Engineer: The problem is to hold a helical surface that mixes greasy side chains with arginines and acids, where any buried charge needs a partner. The target is tubulin-specific chaperone A from Percomorphaceae, possibly just one domain of it, and the binder is an antibody Fv, numbered sequentially along each chain.

Target: MREAVHSGLCLSLPLTTIRLLPVVERRLAKEESTYKTEAKEQEEKIERMKAEAGDEYVIKKQMEVLQESKMMIHDSHRRLVTAHSALVQILETEEDLNESEEYKEAKNILDSLKSVM

Starting design: VH: DVQLQESGPSLVKPSQTLSLTCSVTGDSIAIDFWSWIRKFPGNRLEYMGYVLLEVVNQYNPSLKSRISITRDTSKNQYYLDLNSVTTEDTATYYCANYSLRYWGQGTLVTVSA VL: DIVLTQSPATLSVTPGNSVSLSCRASQSVSGFVHWYQQKSHESPRLLIKYASTLLSGIPSRFSGSGSGTDFTLSINSVETEDFGMYFCQQTIGNLLTFGGGTKLEIK

In silico complex, binder last:
Amino acid sequence: MREAVHSGLCLSLPLTTIRLLPVVERRLAKEESTYKTEAKEQEEKIERMKAEAGDEYVIKKQMEVLQESKMMIHDSHRRLVTAHSALVQILETEEDLNESEEYKEAKNILDSLKSVM
Amino acid sequence: DVQLQESGPSLVKPSQTLSLTCSVTGDSIAIDFWSWIRKFPGNRLEYMGYVLLEVVNQYNPSLKSRISITRDTSKNQYYLDLNSVTTEDTATYYCANYSLRYWGQGTLVTVSA
Amino acid sequence: DIVLTQSPATLSVTPGNSVSLSCRASQSVSGFVHWYQQKSHESPRLLIKYASTLLSGIPSRFSGSGSGTDFTLSINSVETEDFGMYFCQQTIGNLLTFGGGTKLEIK
């Protein structure tokens, strides 16, 4: 909750990080959710094609697209875990900032994202 | 749309710090991961590390005691500092986004007395 | 560290012929392998992501296959602009690593 003393130009690095990490986390969580939706839709499409005795070559190609989507979920999740771990660590290290609006907002976002982790 | 360009000295003396700048246009660096890679003579590529904000880094363990990747969001730039260089650090240095889809053009840095 | 071994180190080919470049991982990388082309005095160019997904704008004569530890980049009917270095790269490990490269050169 403190700002620079003599010039007003010294930004608190912990406060800036506490403000921006939740933005990173929300973006990555949305990205992961988007890929999960795409994978789910692709799985349903493949099941319909199999039930309709679709062309095996076409089904194989669709399964490759599904595997790409699953790998994109994995990559998005790894980045999300990295950002989440960093936010947890800085909130623990900077507990003295707990009255700041940045800290309170970051804590709320952290709690709302735990179920995705 | 995203463009990256490296800048900095082309010649560095042994034991000095190699310092490079990556200037990014077409997108903000503020909330994304940004990388440095180098290519040695003989065509070996080495991932050096990334930065996210000021507090999240991953560095290649072989460089961990010598490397620092930092940034300045107001200039939309991020930086590589490699301390205590030797002739074995002679390479072409690239900046790139995290997925390595967008690369700078590369800058050759020679470490020589 | 996950080591990627590319073979052959150099591949000489007459334009119009087809080639396959090998990348073998020291441990399973599932499908998290990506392929880059680098021509003289240029930056690496991403060709294929996730073993088999061709990037937009890359000619269809390029294709990729494999999973686990063995991966292949294929070029059907090599063209003169295809000569240069080819690298594989993995993203499953904590440290991103590249293969040693295959030089594709004119015979």

Analyst: Every structure and outcome here is computed, not measured. At the start, the heavy chain covers a largely nonpolar stretch from target L13 to V24 and also reaches R79. The light chain lies along target E68 to R78.

Engineer: What does light F32G, in CDR-L1, do?

Analyst: It scores above the start and becomes the working design. The phenylalanine rests against target M71, H74 and D75, while glycine only grazes M71. Light Y50 loses its hold on D75, including a hydrogen bond, but light S30 gains contact with target M71 and light S52 with E64. Removing the ring may let the light chain settle more comfortably.

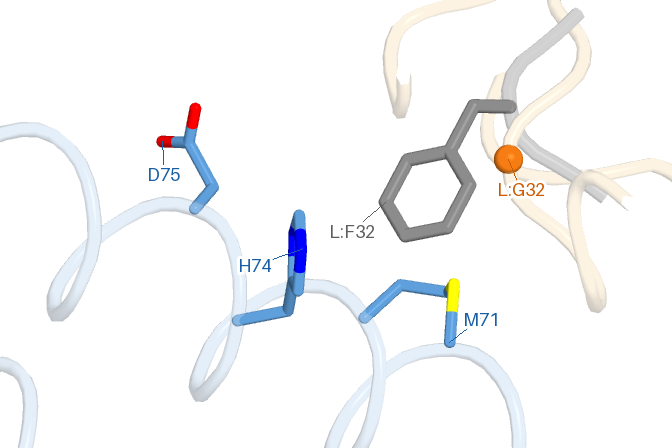
Light F32G beside target M71, H74 and D75, with the old side chain gray, the new one orange and target residues blue. Throughout, dashed lines are the polar contacts of just the one model drawn; the description keeps to bonds found in a majority of the models.

Engineer: And heavy D32E, in CDR-H1?

Analyst: That is predicted to be harmless, with no gain, so aspartate stays. Both acids form a salt bridge with target R27, whose flexible side chain can presumably accommodate either length.

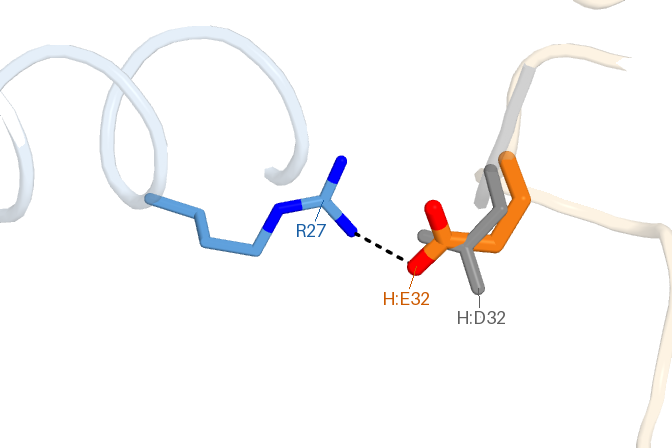
Heavy D32E with target R27.

Engineer: How does heavy Y50S fare in CDR-H2?

Analyst: It scores far below the working design. Tyrosine only brushes target T82, serine makes no lasting contact, and heavy F33 now meets T82. These small changes don't explain the drop. The tyrosine ring may support the neighbouring loops from within the antibody.

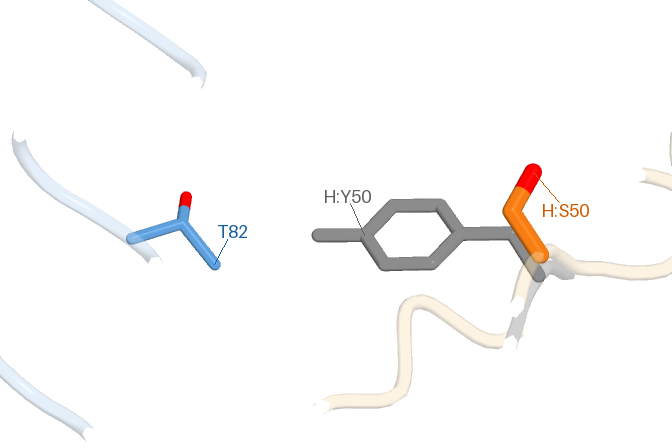
Heavy Y50S near target T82.

Engineer: What about heavy F33K, in CDR-H1?

Analyst: The replacement is predicted to be very harmful. Phenylalanine lies against target R79, and with lysine the complex cannot be placed reliably, so its new contacts are unknown. An aromatic face suits an arginine, whereas another positive charge would likely repel it.

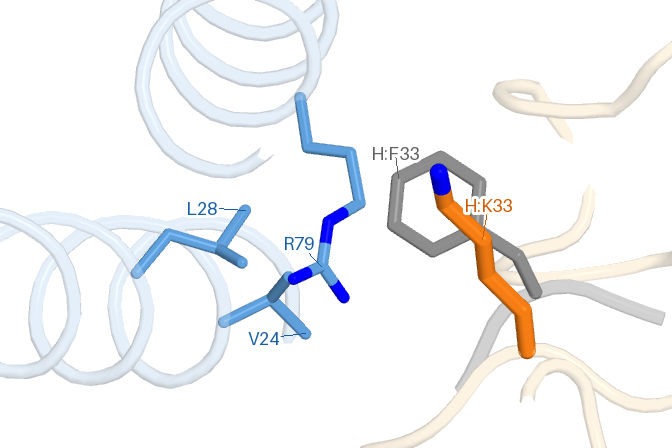
Heavy F33K with target V24, L28 and R79.

Engineer: Where does heavy Y98N, in CDR-H3, land?

Analyst: Below the working design. This tyrosine also leans on target R79, which the shorter asparagine hardly reaches. The salt bridge from heavy D32 to target R27 disappears too, suggesting that the ring helps position more than its own corner of the interface.

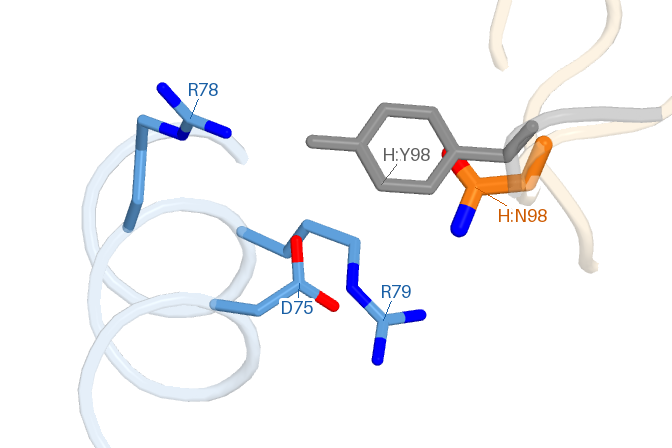
Heavy Y98N with target D75, R78 and R79.

Engineer: Does light T91S, in CDR-L3, change anything?

Analyst: It scores level with the working design, and threonine is retained. Either residue hydrogen-bonds to target R78 through the backbone, so the methyl group that serine lacks seems dispensable.

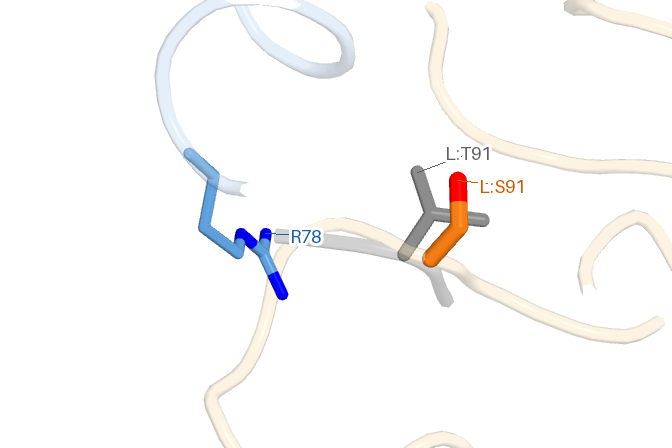
Light T91S with target R78.

Engineer: What comes of light A51Y, in CDR-L2?

Analyst: It is predicted to be harmful. Alanine just skims target Q67, while tyrosine presses against both E64 and Q67. The added contact doesn't account for the loss, though a bulky ring might crowd this tight turn or shield those polar groups from water.

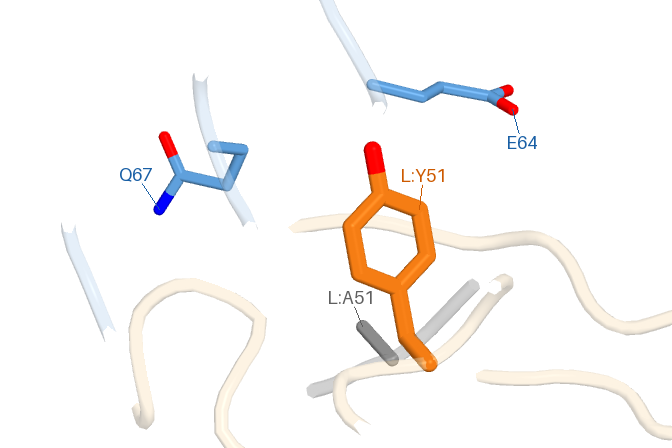
Light A51Y with target E64 and Q67.

Engineer: How about light G93P, in CDR-L3?

Analyst: This step scores far below the working design. Glycine's backbone hydrogen bond to target R78 is lost, proline finds no stable contact, and the binder shifts. Light K49 loses its salt bridge to target E68, and light Y50 and S30 lose contact with E68 and M71 respectively. New contacts, including a bridge from heavy D32 to target R79, do not compensate. Proline's rigid ring probably prevents the loop shape that R78 fits.

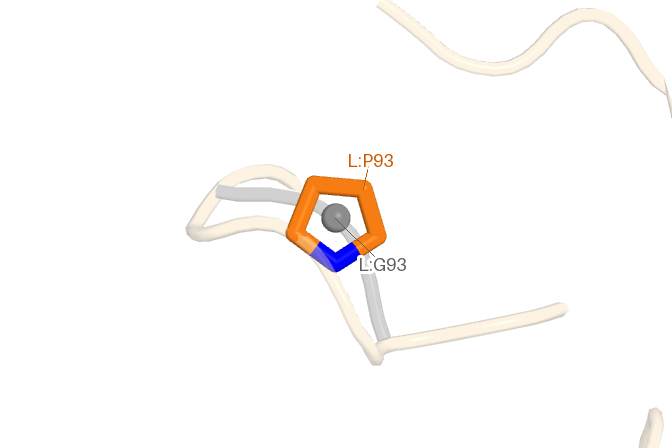
Light G93P, with the old binder laid onto the new pose and no target residue close enough to draw.

Engineer: And light T91D, in the same loop?

Analyst: The prediction is that it is strongly harmful. Aspartate trades the backbone hydrogen bond for a salt bridge with target R78, and the binder moves. Heavy I31 and D32 lose their bonds to target R27, while D32 pairs with R79 and heavy F33 meets T82 and A83. Since serine is tolerated here, the charge is a likely cause: one attractive pairing may pull the rest of the interface out of register.

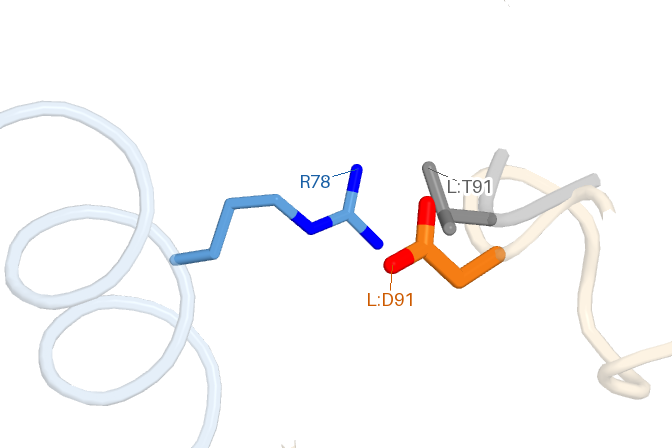
Light T91D with target R78, the old binder laid onto the new pose.

Engineer: What happens with heavy D32G, in CDR-H1?

Analyst: It falls far below the working design. Glycine has no acid to offer target R27, and no dependable arrangement of the complex emerges. With glutamate accepted, the carboxylate appears to matter more than its reach, although glycine may also loosen the loop.

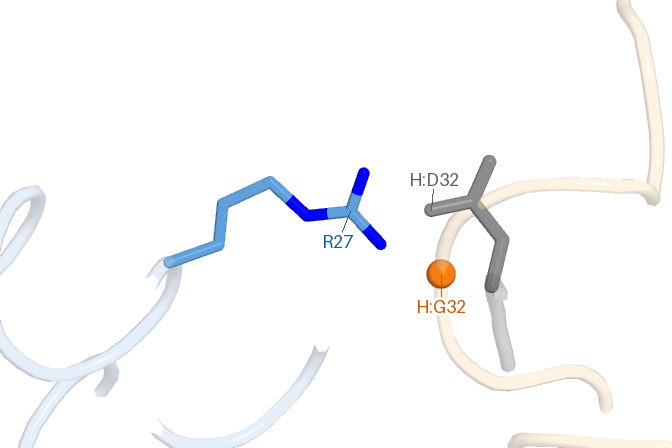
Heavy D32G with target R27.

Engineer: What does light I92F do in CDR-L3?

Analyst: It is predicted to be helpful, and F32G+I92F on the light chain becomes the working design. Isoleucine offers a backbone hydrogen bond to target R78. Phenylalanine keeps it, adds a backbone bond to H74, and nestles against M71 and H74. Light G66 gains a backbone bond to target Q67, while light S30 leaves M71. Methionine and histidine are good partners for a ring. Light F32 met both at the start, so position 92 may simply offer a better approach.

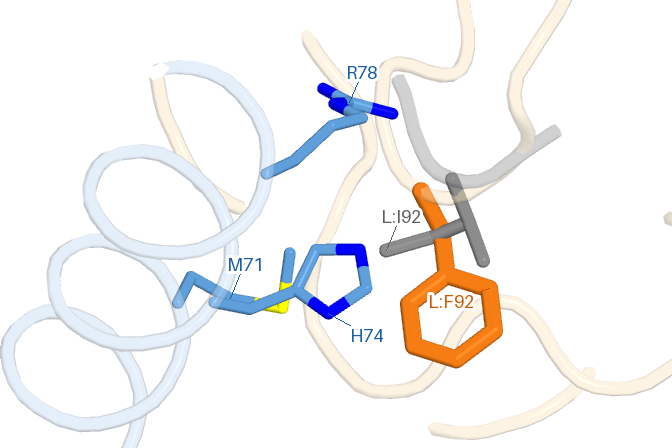
Light I92F with target M71, H74 and R78.

Engineer: How does light N94D compare, further along CDR-L3?

Analyst: It scores about the same and is not carried forward. Asparagine and aspartate both sit at the fringe of target R78, and the added negative charge makes no salt bridge.

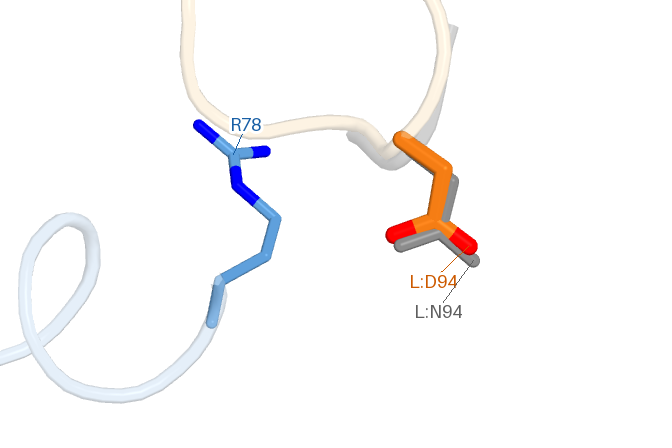
Light N94D near target R78.

Engineer: And heavy L53D, in CDR-H2?

Analyst: That one scores below the working design. Leucine fits against target L20 and L21, whereas aspartate leaves them for T17. Heavy L52 picks up target L21, heavy V56 reaches A86 and heavy D32 bridges to R79, without making up the difference. A carboxylate is probably a poor cover for this greasy patch.

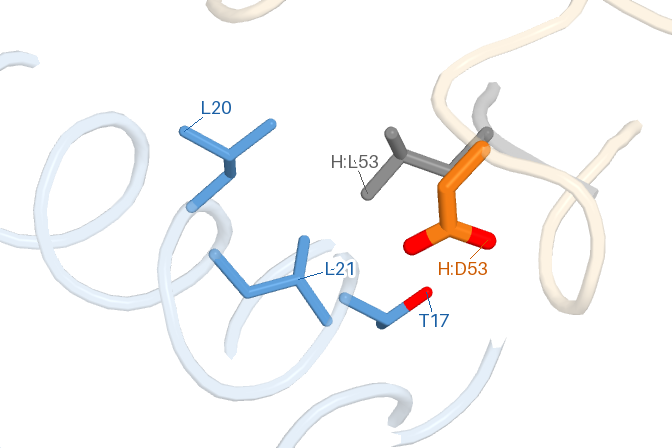
Heavy L53D with target T17, L20 and L21.

Engineer: What about light N94H, in CDR-L3?

Analyst: It is predicted to be neutral, so asparagine remains. Histidine makes the same glancing contact with target R78. An amide, an acid and an imidazole all fare alike, which suggests that this side chain contributes little.

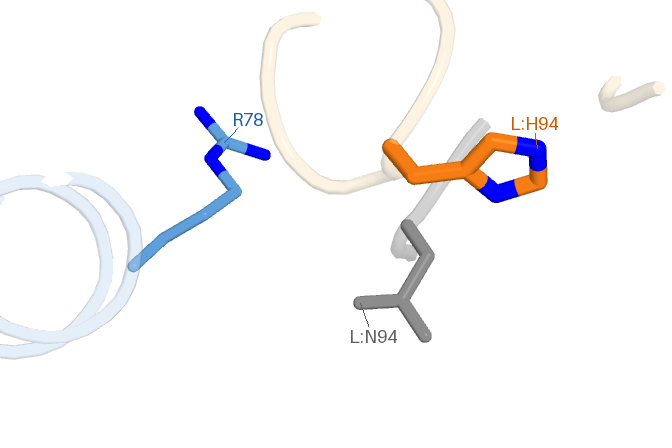
Light N94H near target R78.

Engineer: How does heavy I31L do, in CDR-H1?

Analyst: It scores on a par with the working design, which keeps isoleucine. Both residues cover target L20 and V24 and hydrogen-bond to R27 through the backbone. This spot apparently accepts either branching of a similarly sized hydrocarbon.

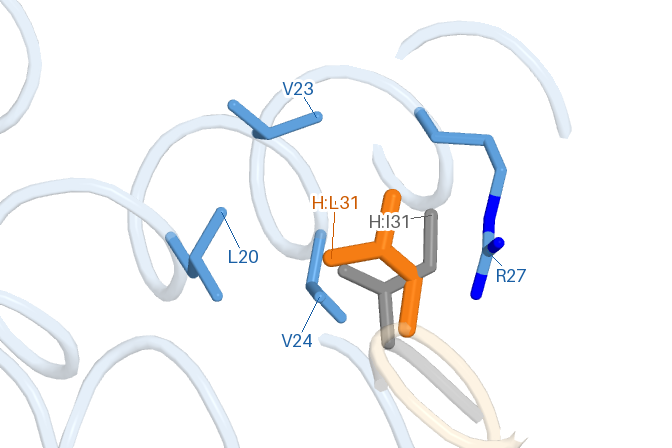
Heavy I31L with target L20, V23, V24 and R27.

Engineer: Which design comes out best overall?

Analyst: The one with light F32G+I92F and an unchanged heavy chain. It scores above the start and its interface is modelled with confidence, though real binding is unknown.

Final design: VH: DVQLQESGPSLVKPSQTLSLTCSVTGDSIAIDFWSWIRKFPGNRLEYMGYVLLEVVNQYNPSLKSRISITRDTSKNQYYLDLNSVTTEDTATYYCANYSLRYWGQGTLVTVSA VL: DIVLTQSPATLSVTPGNSVSLSCRASQSVSGGVHWYQQKSHESPRLLIKYASTLLSGIPSRFSGSGSGTDFTLSINSVETEDFGMYFCQQTFGNLLTFGGGTKLEIK

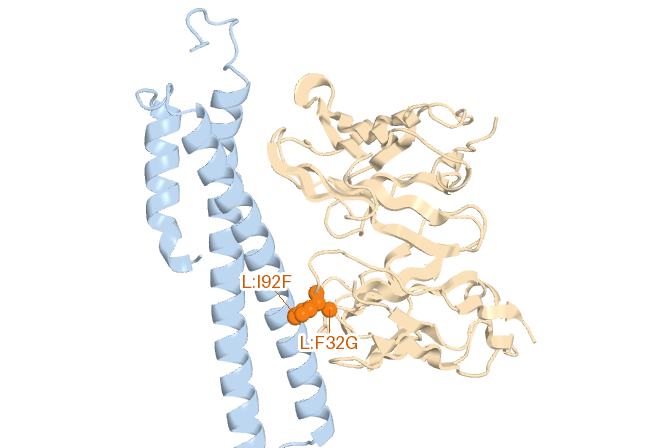
The whole final complex, with the target pale blue, the binder pale orange and side chains that differ from the start as orange spheres.

Engineer: So what does this target want from a binder?

Analyst: On the heavy chain, the predictions favor nonpolar side chains at 31 and 53 over target L20, L21 and V24, an acid at 32 for R27, and aromatic rings at 33 and 98 against R79. They also favor keeping heavy Y50, despite its slight contact.

On the light chain, they favor glycine over phenylalanine at 32, a ring at 92 against target M71 and H74, and a CDR-L3 backbone that can hydrogen-bond to R78, with threonine or serine at 91 and glycine at 93. Light K49, Y50 and T53 hold target E68 in the model, though no step replaces them, and light 94 tolerates varied polar residues.

The predictions argue against lysine at heavy 33, glycine at heavy 32, aspartate at heavy 53 or light 91, bulk at light 51 and proline at light 93. They favor preserving the fit across the whole site over adding any one contact or salt bridge.